# Editing a Nanobody Against a Desulfovibrio Recombinase, Round by Round

The target is a tyrosine-type recombinase/integrase from Desulfovibrio, possibly just one domain of it. Enzymes of this family cut and rejoin DNA using a catalytic tyrosine.

Target sequence: MTLNDAFDLYQQLVLSSSSKRGITTETGRWQHHIAPFLGNFPLEEIRNLQIIQLKRKVEMKNLSPQSVYHCLSLVRRVLRRAVEWELYPGPVPVFRMPQFDNRRLRFLSEPEAAFLLQTLGTRSELWRDIAVFALHTGMRASEIYHLMPSHIDINHRFVRVYDTKNSLNRSIPLN

The binder is a nanobody, a single antibody domain that reaches its target mostly through three loops, CDR1 to CDR3. Residues are numbered sequentially along each chain.

Starting binder sequence: QVQLVESGGGLVQPGRSLRLSCAASGYDLSKSSVAWYRQAPGKQRELVASIFSRGDIYYADSVKGRFTISRDNGKNTVYLQMNSLKPEDTAVYYCNVRKRDYWGQGTQVTVSS

Co-folded model of the target and the binder:
Amino acid sequence: MTLNDAFDLYQQLVLSSSSKRGITTETGRWQHHIAPFLGNFPLEEIRNLQIIQLKRKVEMKNLSPQSVYHCLSLVRRVLRRAVEWELYPGPVPVFRMPQFDNRRLRFLSEPEAAFLLQTLGTRSELWRDIAVFALHTGMRASEIYHLMPSHIDINHRFVRVYDTKNSLNRSIPLN
Amino acid sequence: QVQLVESGGGLVQPGRSLRLSCAASGYDLSKSSVAWYRQAPGKQRELVASIFSRGDIYYADSVKGRFTISRDNGKNTVYLQMNSLKPEDTAVYYCNVRKRDYWGQGTQVTVSS
């Protein structure tokens, strides 16, 4: 039983009840990132080292930590189901998931966005309009602040505080 | 161009056996995962058994020990041997080539006194 065989059964028994977009996303993730490295491995040969190697290969593709998480999570779910279905005895390898902030607070919150736009409106209408466009296109807080010119005092204070927050991407407004 | 033809269904008494065949033309079954599904009236289609390209086999819990899936590459055919049939096995049985999503027309199995 290869990992690809286990995924095929996973598609038949588990993904069959998922949305069409969810099925397409999971199948694409498997075919592009998982199958080329591990797809032909026998389940009993997939150990902790193979998972570490998969993680590194996916990270080398410059995928986001969230995308790396989803690839590893998919393999873990397939292996857990394979044990449940008695396709192999296990054990399921250890998965060390990437660290990332999955909260939408990497984007500005509505109060933070309102404060930024109000502050820019008193200093530069051009940069307020640029910030409105960036917010509507879904730019992250750090990306928006790095667009700002250095002559806007907010960049020095706000960016410095933002860059020193290592576990939460919280904006601390000036004034 | 690709055809899957199921056969071997019928009406049988409980405890009897049937052998279903899935013959393919225009496609080589020996390199594919092939599954048997069944669908009873008013119910969703369910997976019964799979045979994978490398020979591994899966059975649904409801048929383990009673049903046997096998492949004859010389005849390009997959079989489902169904023993100790029960009324709850009554359904239309379909074969499916998983990766190409090819389906047969189905064969009716009815288990009744």

The site lies at the very start of the target: a short loop with Met1 and Thr2, then a helical stretch. It mixes acidic residues (Asp5, Asp8), polar Gln12 and greasy Leu9 and Leu13. In the starting model, the binder's Arg98 forms a salt bridge with Asp8, Phe52 and Tyr58 cover the greasy patches, and Asp56 hydrogen-bonds to the backbone of Met1 while sitting close to like-charged Asp5.

Every structure and every change in binding described here is computed, not measured.

## 1. R98Y and K99Y

If the binder takes on R98Y and K99Y, its predicted engagement with the target is impaired, so the parent sequence stays as it was. Both positions are in CDR3. Arg98 packs against the target's Asp8 and Gln12 and pairs with Asp8's charge, while Lys99 has no steady contact. The model gives no reliable placement for either tyrosine. A likely factor is that neutral tyrosine cannot replace arginine's salt bridge.

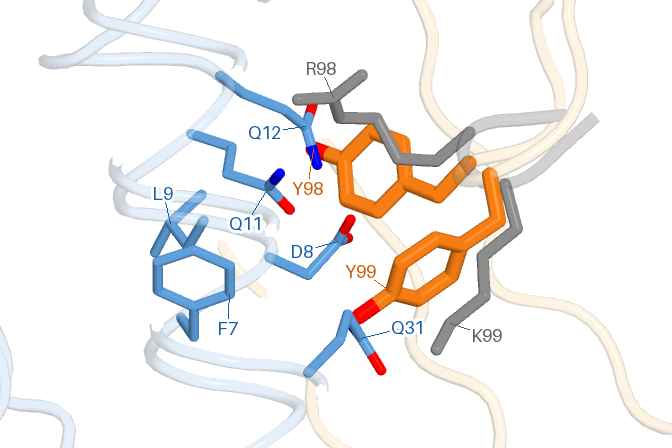
R98Y and K99Y laid onto the earlier design's pose, near the target's Asp8, Gln11 and Gln12, with the old side chains gray, the new ones orange and the target's residues blue. These views use one predicted model apiece and draw its polar contacts as dashes; some don't hold up in repeat predictions, and the text doesn't count them.

## 2. S33R and Y58H

If S33R and Y58H are introduced, the predicted verdict for binding is impairment, and neither is kept. Ser33, in CDR1, has no steady contact with the target. Tyr58, at the end of CDR2, packs on the target's Leu9 and Leu13. Where the new side chains settle is uncertain. Histidine is smaller and more polar than tyrosine, which probably suits two leucines less well, though the pair cannot be separated.

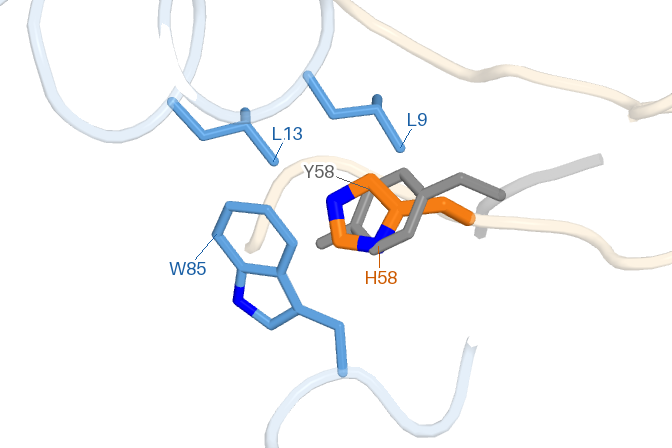
Y58H beside the target's Leu9, Leu13 and Trp85.

## 3. S53R

With S53R in place, the binder plausibly binds the target worse, according to the prediction, and the parent sequence is unchanged. Ser53 sits in CDR2 and only grazes the target's Asp5. An arginine near an acid sounds attractive, but the model does not settle on a position for it. One possible reason is that the binder's own Arg54 is next door, and two neighboring positive charges repel.

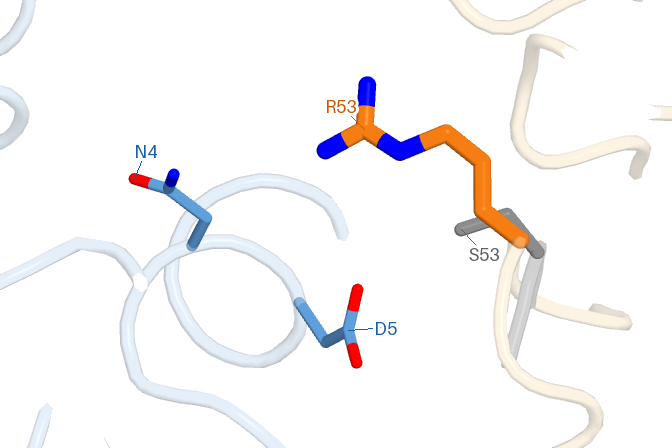
S53R near the target's Asn4 and Asp5.

## 4. F52L

It seems that the F52L variant binds less strongly than the parent sequence, as modelled, so Phe52 remains. This CDR2 residue packs on the target's Met1, Asp5 and Leu9. Leucine is also greasy, but it is smaller and lacks the aromatic ring, so it may cover less of that surface in this parent. Its pose is too uncertain to confirm this.

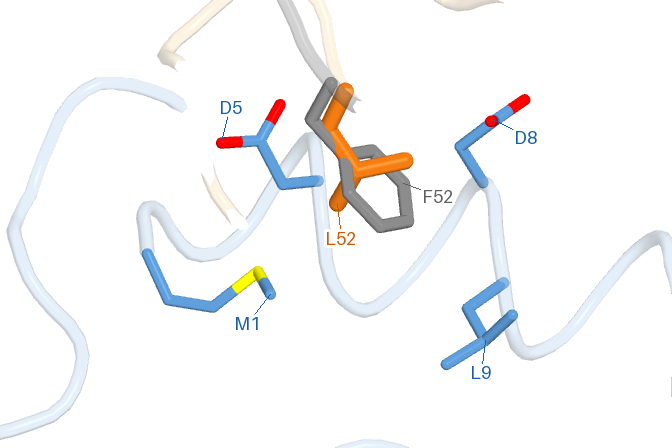
F52L laid onto the earlier design's pose, by the target's Met1, Asp5, Asp8 and Leu9.

## 5. S33F and R54Y

In this binder, S33F and R54Y together are predicted to reduce binding, and both are dropped. Ser33 in CDR1 makes no steady contact, and Arg54 in CDR2 packs on the target's Thr2. Neither aromatic newcomer has a dependable position in the model. Both add a bulky ring, which may be hard to fit here, but which replacement matters more is unknown.

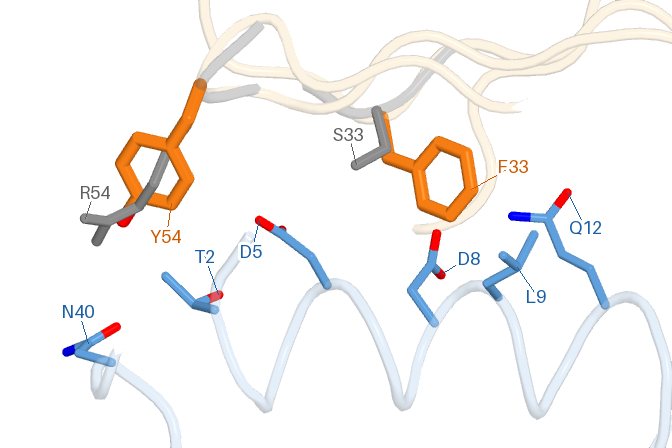
S33F and R54Y laid onto the earlier design's pose, near the target's Thr2, Asp5 and Asp8.

## 6. S50I and F52R

Applied to this binder, S50I and F52R are predicted to be detrimental to binding the target, so the parent sequence carries on. Both residues are in CDR2. Ser50 lightly touches the target's Leu9 and Gln12, and Phe52 packs on Met1, Asp5 and Leu9. The replacements cannot be placed with confidence. Arginine could in principle be drawn to Asp5, but it is a poor stand-in for a greasy ring against Met1 and Leu9, which may be part of the cost.

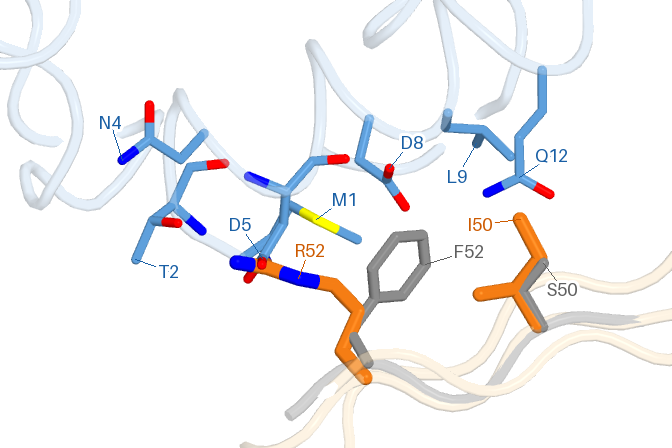
S50I and F52R laid onto the earlier design's pose, around the target's Met1, Asp5, Leu9 and Gln12.

## 7. F52L and Y58R

If the binder takes on F52L and Y58R, its engagement with the target is likely to be impaired, the prediction says, and neither is carried forward. Phe52 packs on the target's Met1, Asp5 and Leu9, and Tyr58 on Leu9 and Leu13. The variant's contacts remain unresolved. A charged arginine facing leucines is a plausible liability, on top of the smaller side chain at 52.

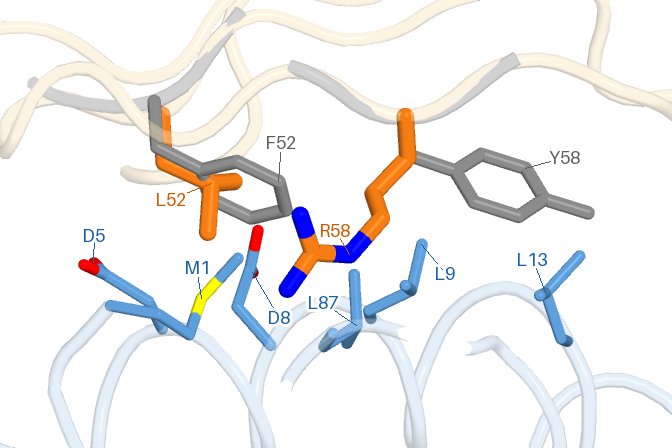
F52L and Y58R laid onto the earlier design's pose, near the target's Met1, Leu9, Leu13 and Leu87.

## 8. F52M and Y58W

If F52M and Y58W are introduced, the expected verdict for binding is impairment, and the parent sequence holds. The same two CDR2 positions are involved, with the same contacts to Met1, Asp5, Leu9 and Leu13 at stake. Here both newcomers are largely greasy, yet the model finds no trustworthy pose for them. Greasiness alone may not be enough; size and shape probably matter too.

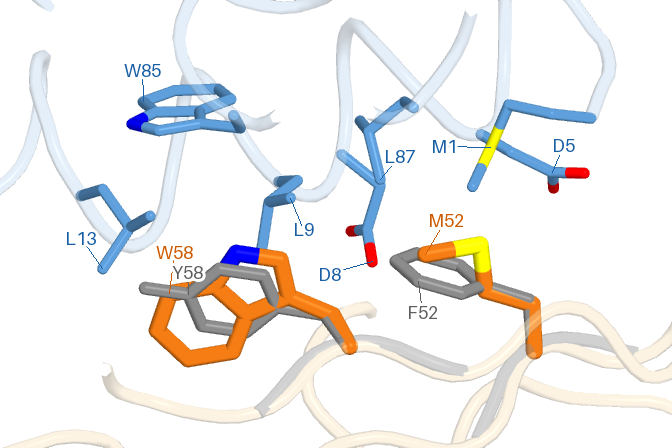
F52M and Y58W laid onto the earlier design's pose, by the target's Met1, Leu9, Leu13 and Trp85.

## 9. K99P

With K99P in place, the binder plausibly binds the target better, by prediction, so Pro99 joins the parent sequence. Position 99 is in CDR3, and neither the old lysine nor the new proline makes a steady contact with the target. The contacts therefore do not explain the gain. Proline is a rigid residue, so it may help hold the loop in shape, but that is only an inference.

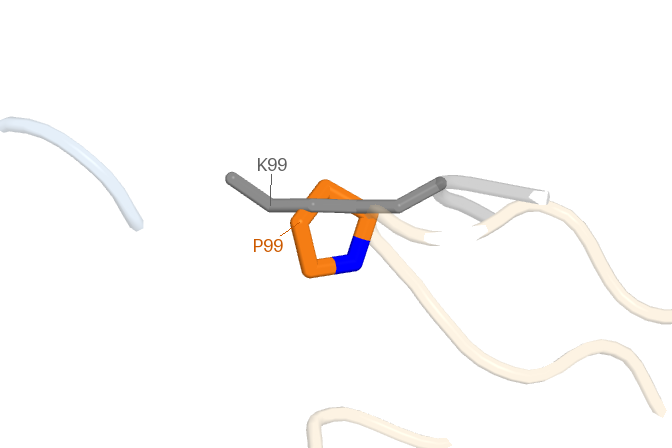
K99P in CDR3, with no target residue close enough to be drawn.

## 10. D56R and Y58W

It seems that the variant with D56R and Y58W binds far less strongly than the parent sequence, as computed, and both are rejected. Asp56, in CDR2, packs on the target's Met1 and hydrogen-bonds to its backbone. Tyr58 now packs on Trp85 as well as Leu9 and Leu13. The new contacts cannot be read reliably. Arginine is much larger than aspartate and may not fit where Asp56 meets Met1, but the two effects are not isolated.

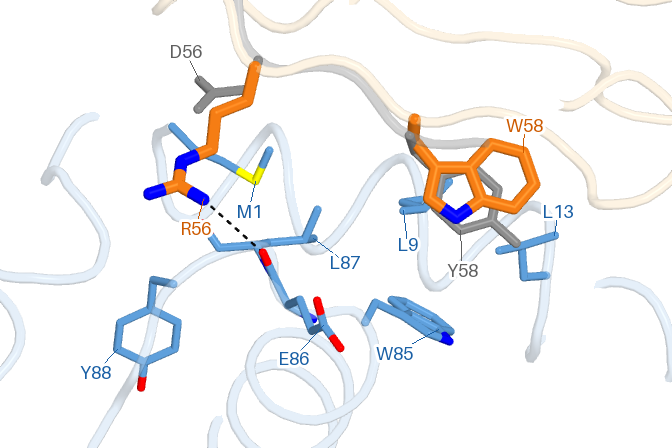
D56R and Y58W near the target's Met1, Leu9, Leu13 and Trp85.

## 11. S53R and R98Y

In this binder, S53R and R98Y together are predicted to reduce binding by a large margin, so the parent sequence keeps Ser53 and Arg98. Ser53 only skims the target's Asp5, whereas Arg98 packs on Asp8 and Gln12 and forms the salt bridge with Asp8. No firm pose emerges for either replacement. Losing the charge at 98 is again a likely contributor.

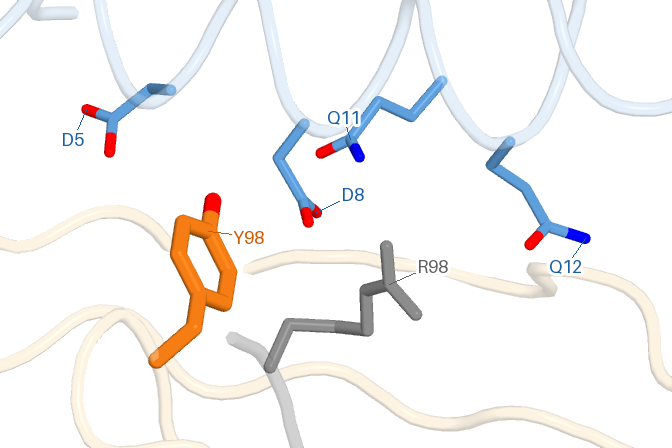
R98Y near the target's Asp5, Asp8, Gln11 and Gln12.

## 12. S53R

Applied to this binder, now carrying Pro99, S53R is predicted to be detrimental to binding the target, and it is not kept. This time the model does place Arg53, which makes only slight contact with the target's Thr2 and Asn40. Elsewhere Ser50 gains a hydrogen bond to Gln12 and Arg98 gains one to Gln11, while Asp56 sits close to like-charged Asp5. That repulsion may count against the variant, but the contacts as a whole do not clearly explain the result.

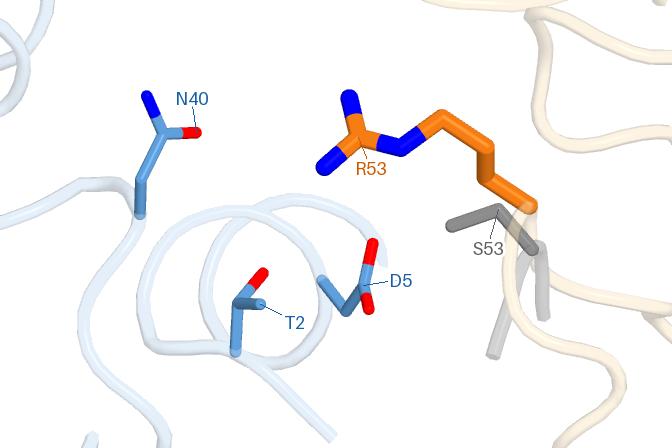
S53R near the target's Thr2, Asp5 and Asn40.

## 13. R54S and D56S

If the binder takes on R54S and D56S, its predicted engagement with the target is enhanced, and both serines join Pro99 in the parent sequence. Arg54 had packed on the target's Thr2; Ser54 instead hydrogen-bonds to Asp5. Ser56 keeps the packing on Met1 and the hydrogen bond to its backbone, and adds one to Asp5. Ser33 also gains a hydrogen bond to Asp8, Ser50 one to Gln12, and Phe52 reaches Asp8, while Tyr58 loses Leu13. Removing a negative charge near Asp5 probably helps, though the pair is tested only together.

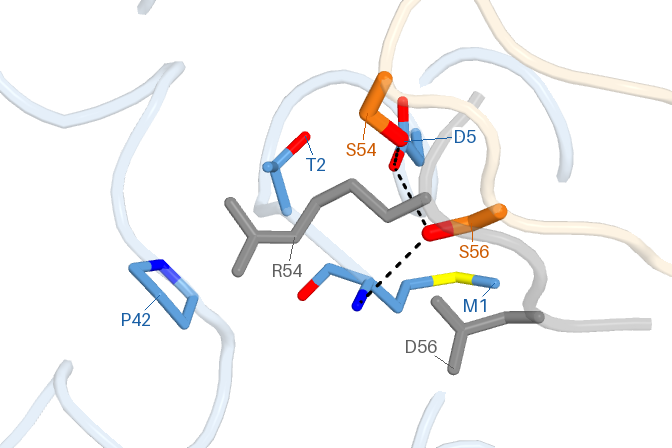
R54S and D56S near the target's Met1, Thr2 and Asp5.

## 14. S53Y and S56E

If S53Y and S56E are introduced, the predicted verdict for binding is a large impairment, and the parent sequence stands. Ser53 barely reaches the target's Asp5, while Ser56 hydrogen-bonds to both Asp5 and the backbone of Met1. The variant's side chains have no settled place in the model. Glutamate brings a negative charge back beside Asp5, a likely source of repulsion, although the tyrosine may also contribute.

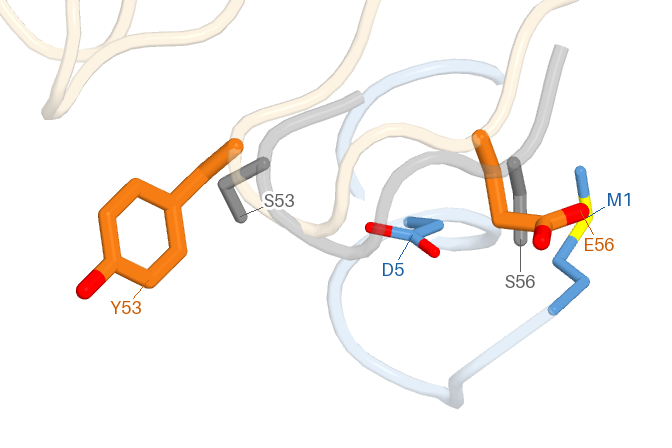
S53Y and S56E near the target's Met1 and Asp5.

## 15. S33T and S53R

With S33T and S53R in place, the binder plausibly binds the target better, the model suggests, so both are carried forward. Thr33 keeps the hydrogen bond to the target's Asp8 and also packs on it. Arg53 now packs on Asn4 and forms a salt bridge with Asp8. Pro99 touches Gln31, while Tyr37 loses its hydrogen bond to Gln12 and Ser56 its bond to the backbone of Met1. With Ser54 as its neighbor instead of an arginine, Arg53 may be freer to pair with the acid, but S33T's share is unknown.

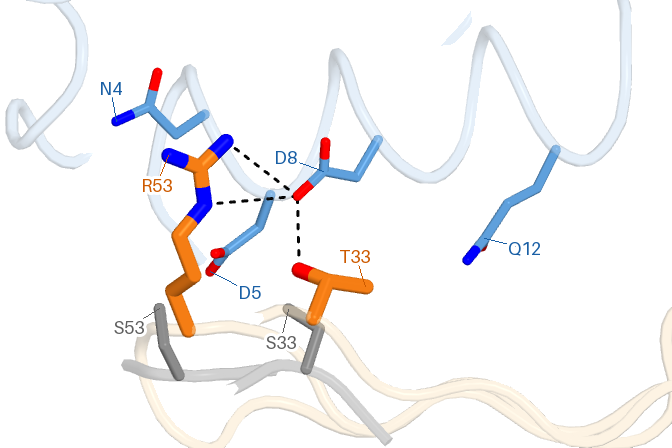
S33T and S53R near the target's Asn4, Asp5 and Asp8.

## 16. F52L and R98H

It seems that the variant with F52L and R98H binds more strongly than the parent sequence, as predicted, and both replacements are kept. Leu52 packs only on the target's Asp5, giving up Met1, Asp8 and Leu9. His98 still packs on Asp8 and Gln12, adds packing on Gln11 and keeps its hydrogen bond there. Arg53 gains a hydrogen bond from its backbone to Asp5, and Pro99 lets go of Gln31. With Arg53 already paired with Asp8, a full charge at 98 may matter less, but the contacts do not show which replacement brings the gain.

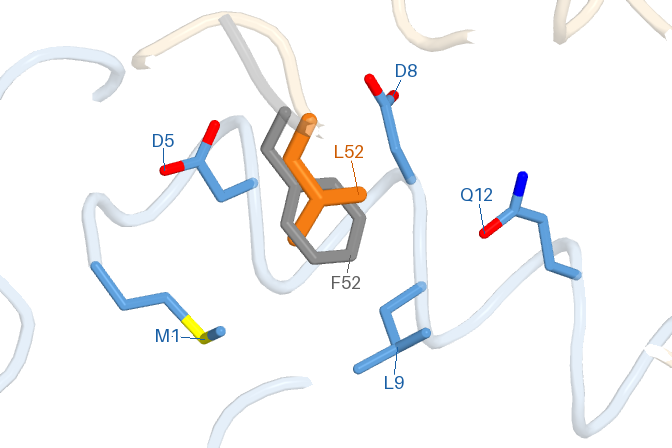
F52L near the target's Met1, Asp5, Asp8 and Leu9.

## The final design

This last variant is the best of the run, predicted to bind far better than the starting design. It carries S33T, F52L, S53R, R54S, D56S, R98H and K99P.

Final binder sequence: QVQLVESGGGLVQPGRSLRLSCAASGYDLSKSTVAWYRQAPGKQRELVASILRSGSIYYADSVKGRFTISRDNGKNTVYLQMNSLKPEDTAVYYCNVHPRDYWGQGTQVTVSS

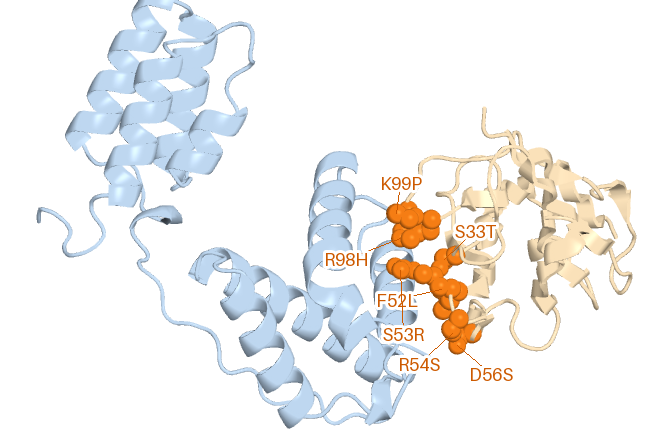
The whole final complex, with the target pale blue, the binder pale orange and the side chains that differ from the start shown as orange spheres.

## What this target wants from a binder

The predictions favor a CDR2 that answers the target's acidic Asp5 and Asp8 with small polar groups and one well-placed positive charge. Serine at 54 hydrogen-bonds to Asp5, and serine at 56 removes an acid from its neighborhood. Glutamate or arginine at 56 goes with large predicted losses, each time alongside a second replacement.

Arginine at 53 depends on its surroundings. It is unfavorable in every round with Arg54 beside it, and favorable once Ser54 is there and Thr33 arrives with it. At 33, small hydroxyl side chains suit Asp8, while the pairs that bring in arginine or phenylalanine do worse.

Tyrosine at 58 is worth keeping: it packs on Leu9 and Leu13, and every pair that replaces it, with histidine, arginine or tryptophan, is predicted to lose. Leu47 in the framework supports the same greasy patch, packing on Leu13 and Gln12. Ser50 offers a hydrogen bond to Gln12, and the one pair that makes it isoleucine does worse.

Position 52 calls for caution. Leucine is unfavorable in the early parent but is part of the final gain, so its value depends on context. At 98, the side chain should meet Asp8, Gln11 and Gln12. Arginine and, later, histidine do so, while both pairs containing tyrosine do worse. Proline at 99 is favored without a contact to explain it, and Asp101 adds a salt bridge to the target's Lys20.

What to avoid, on these predictions, is extra negative charge near Asp5, adjacent arginines at 53 and 54, and swaps that disturb Tyr58.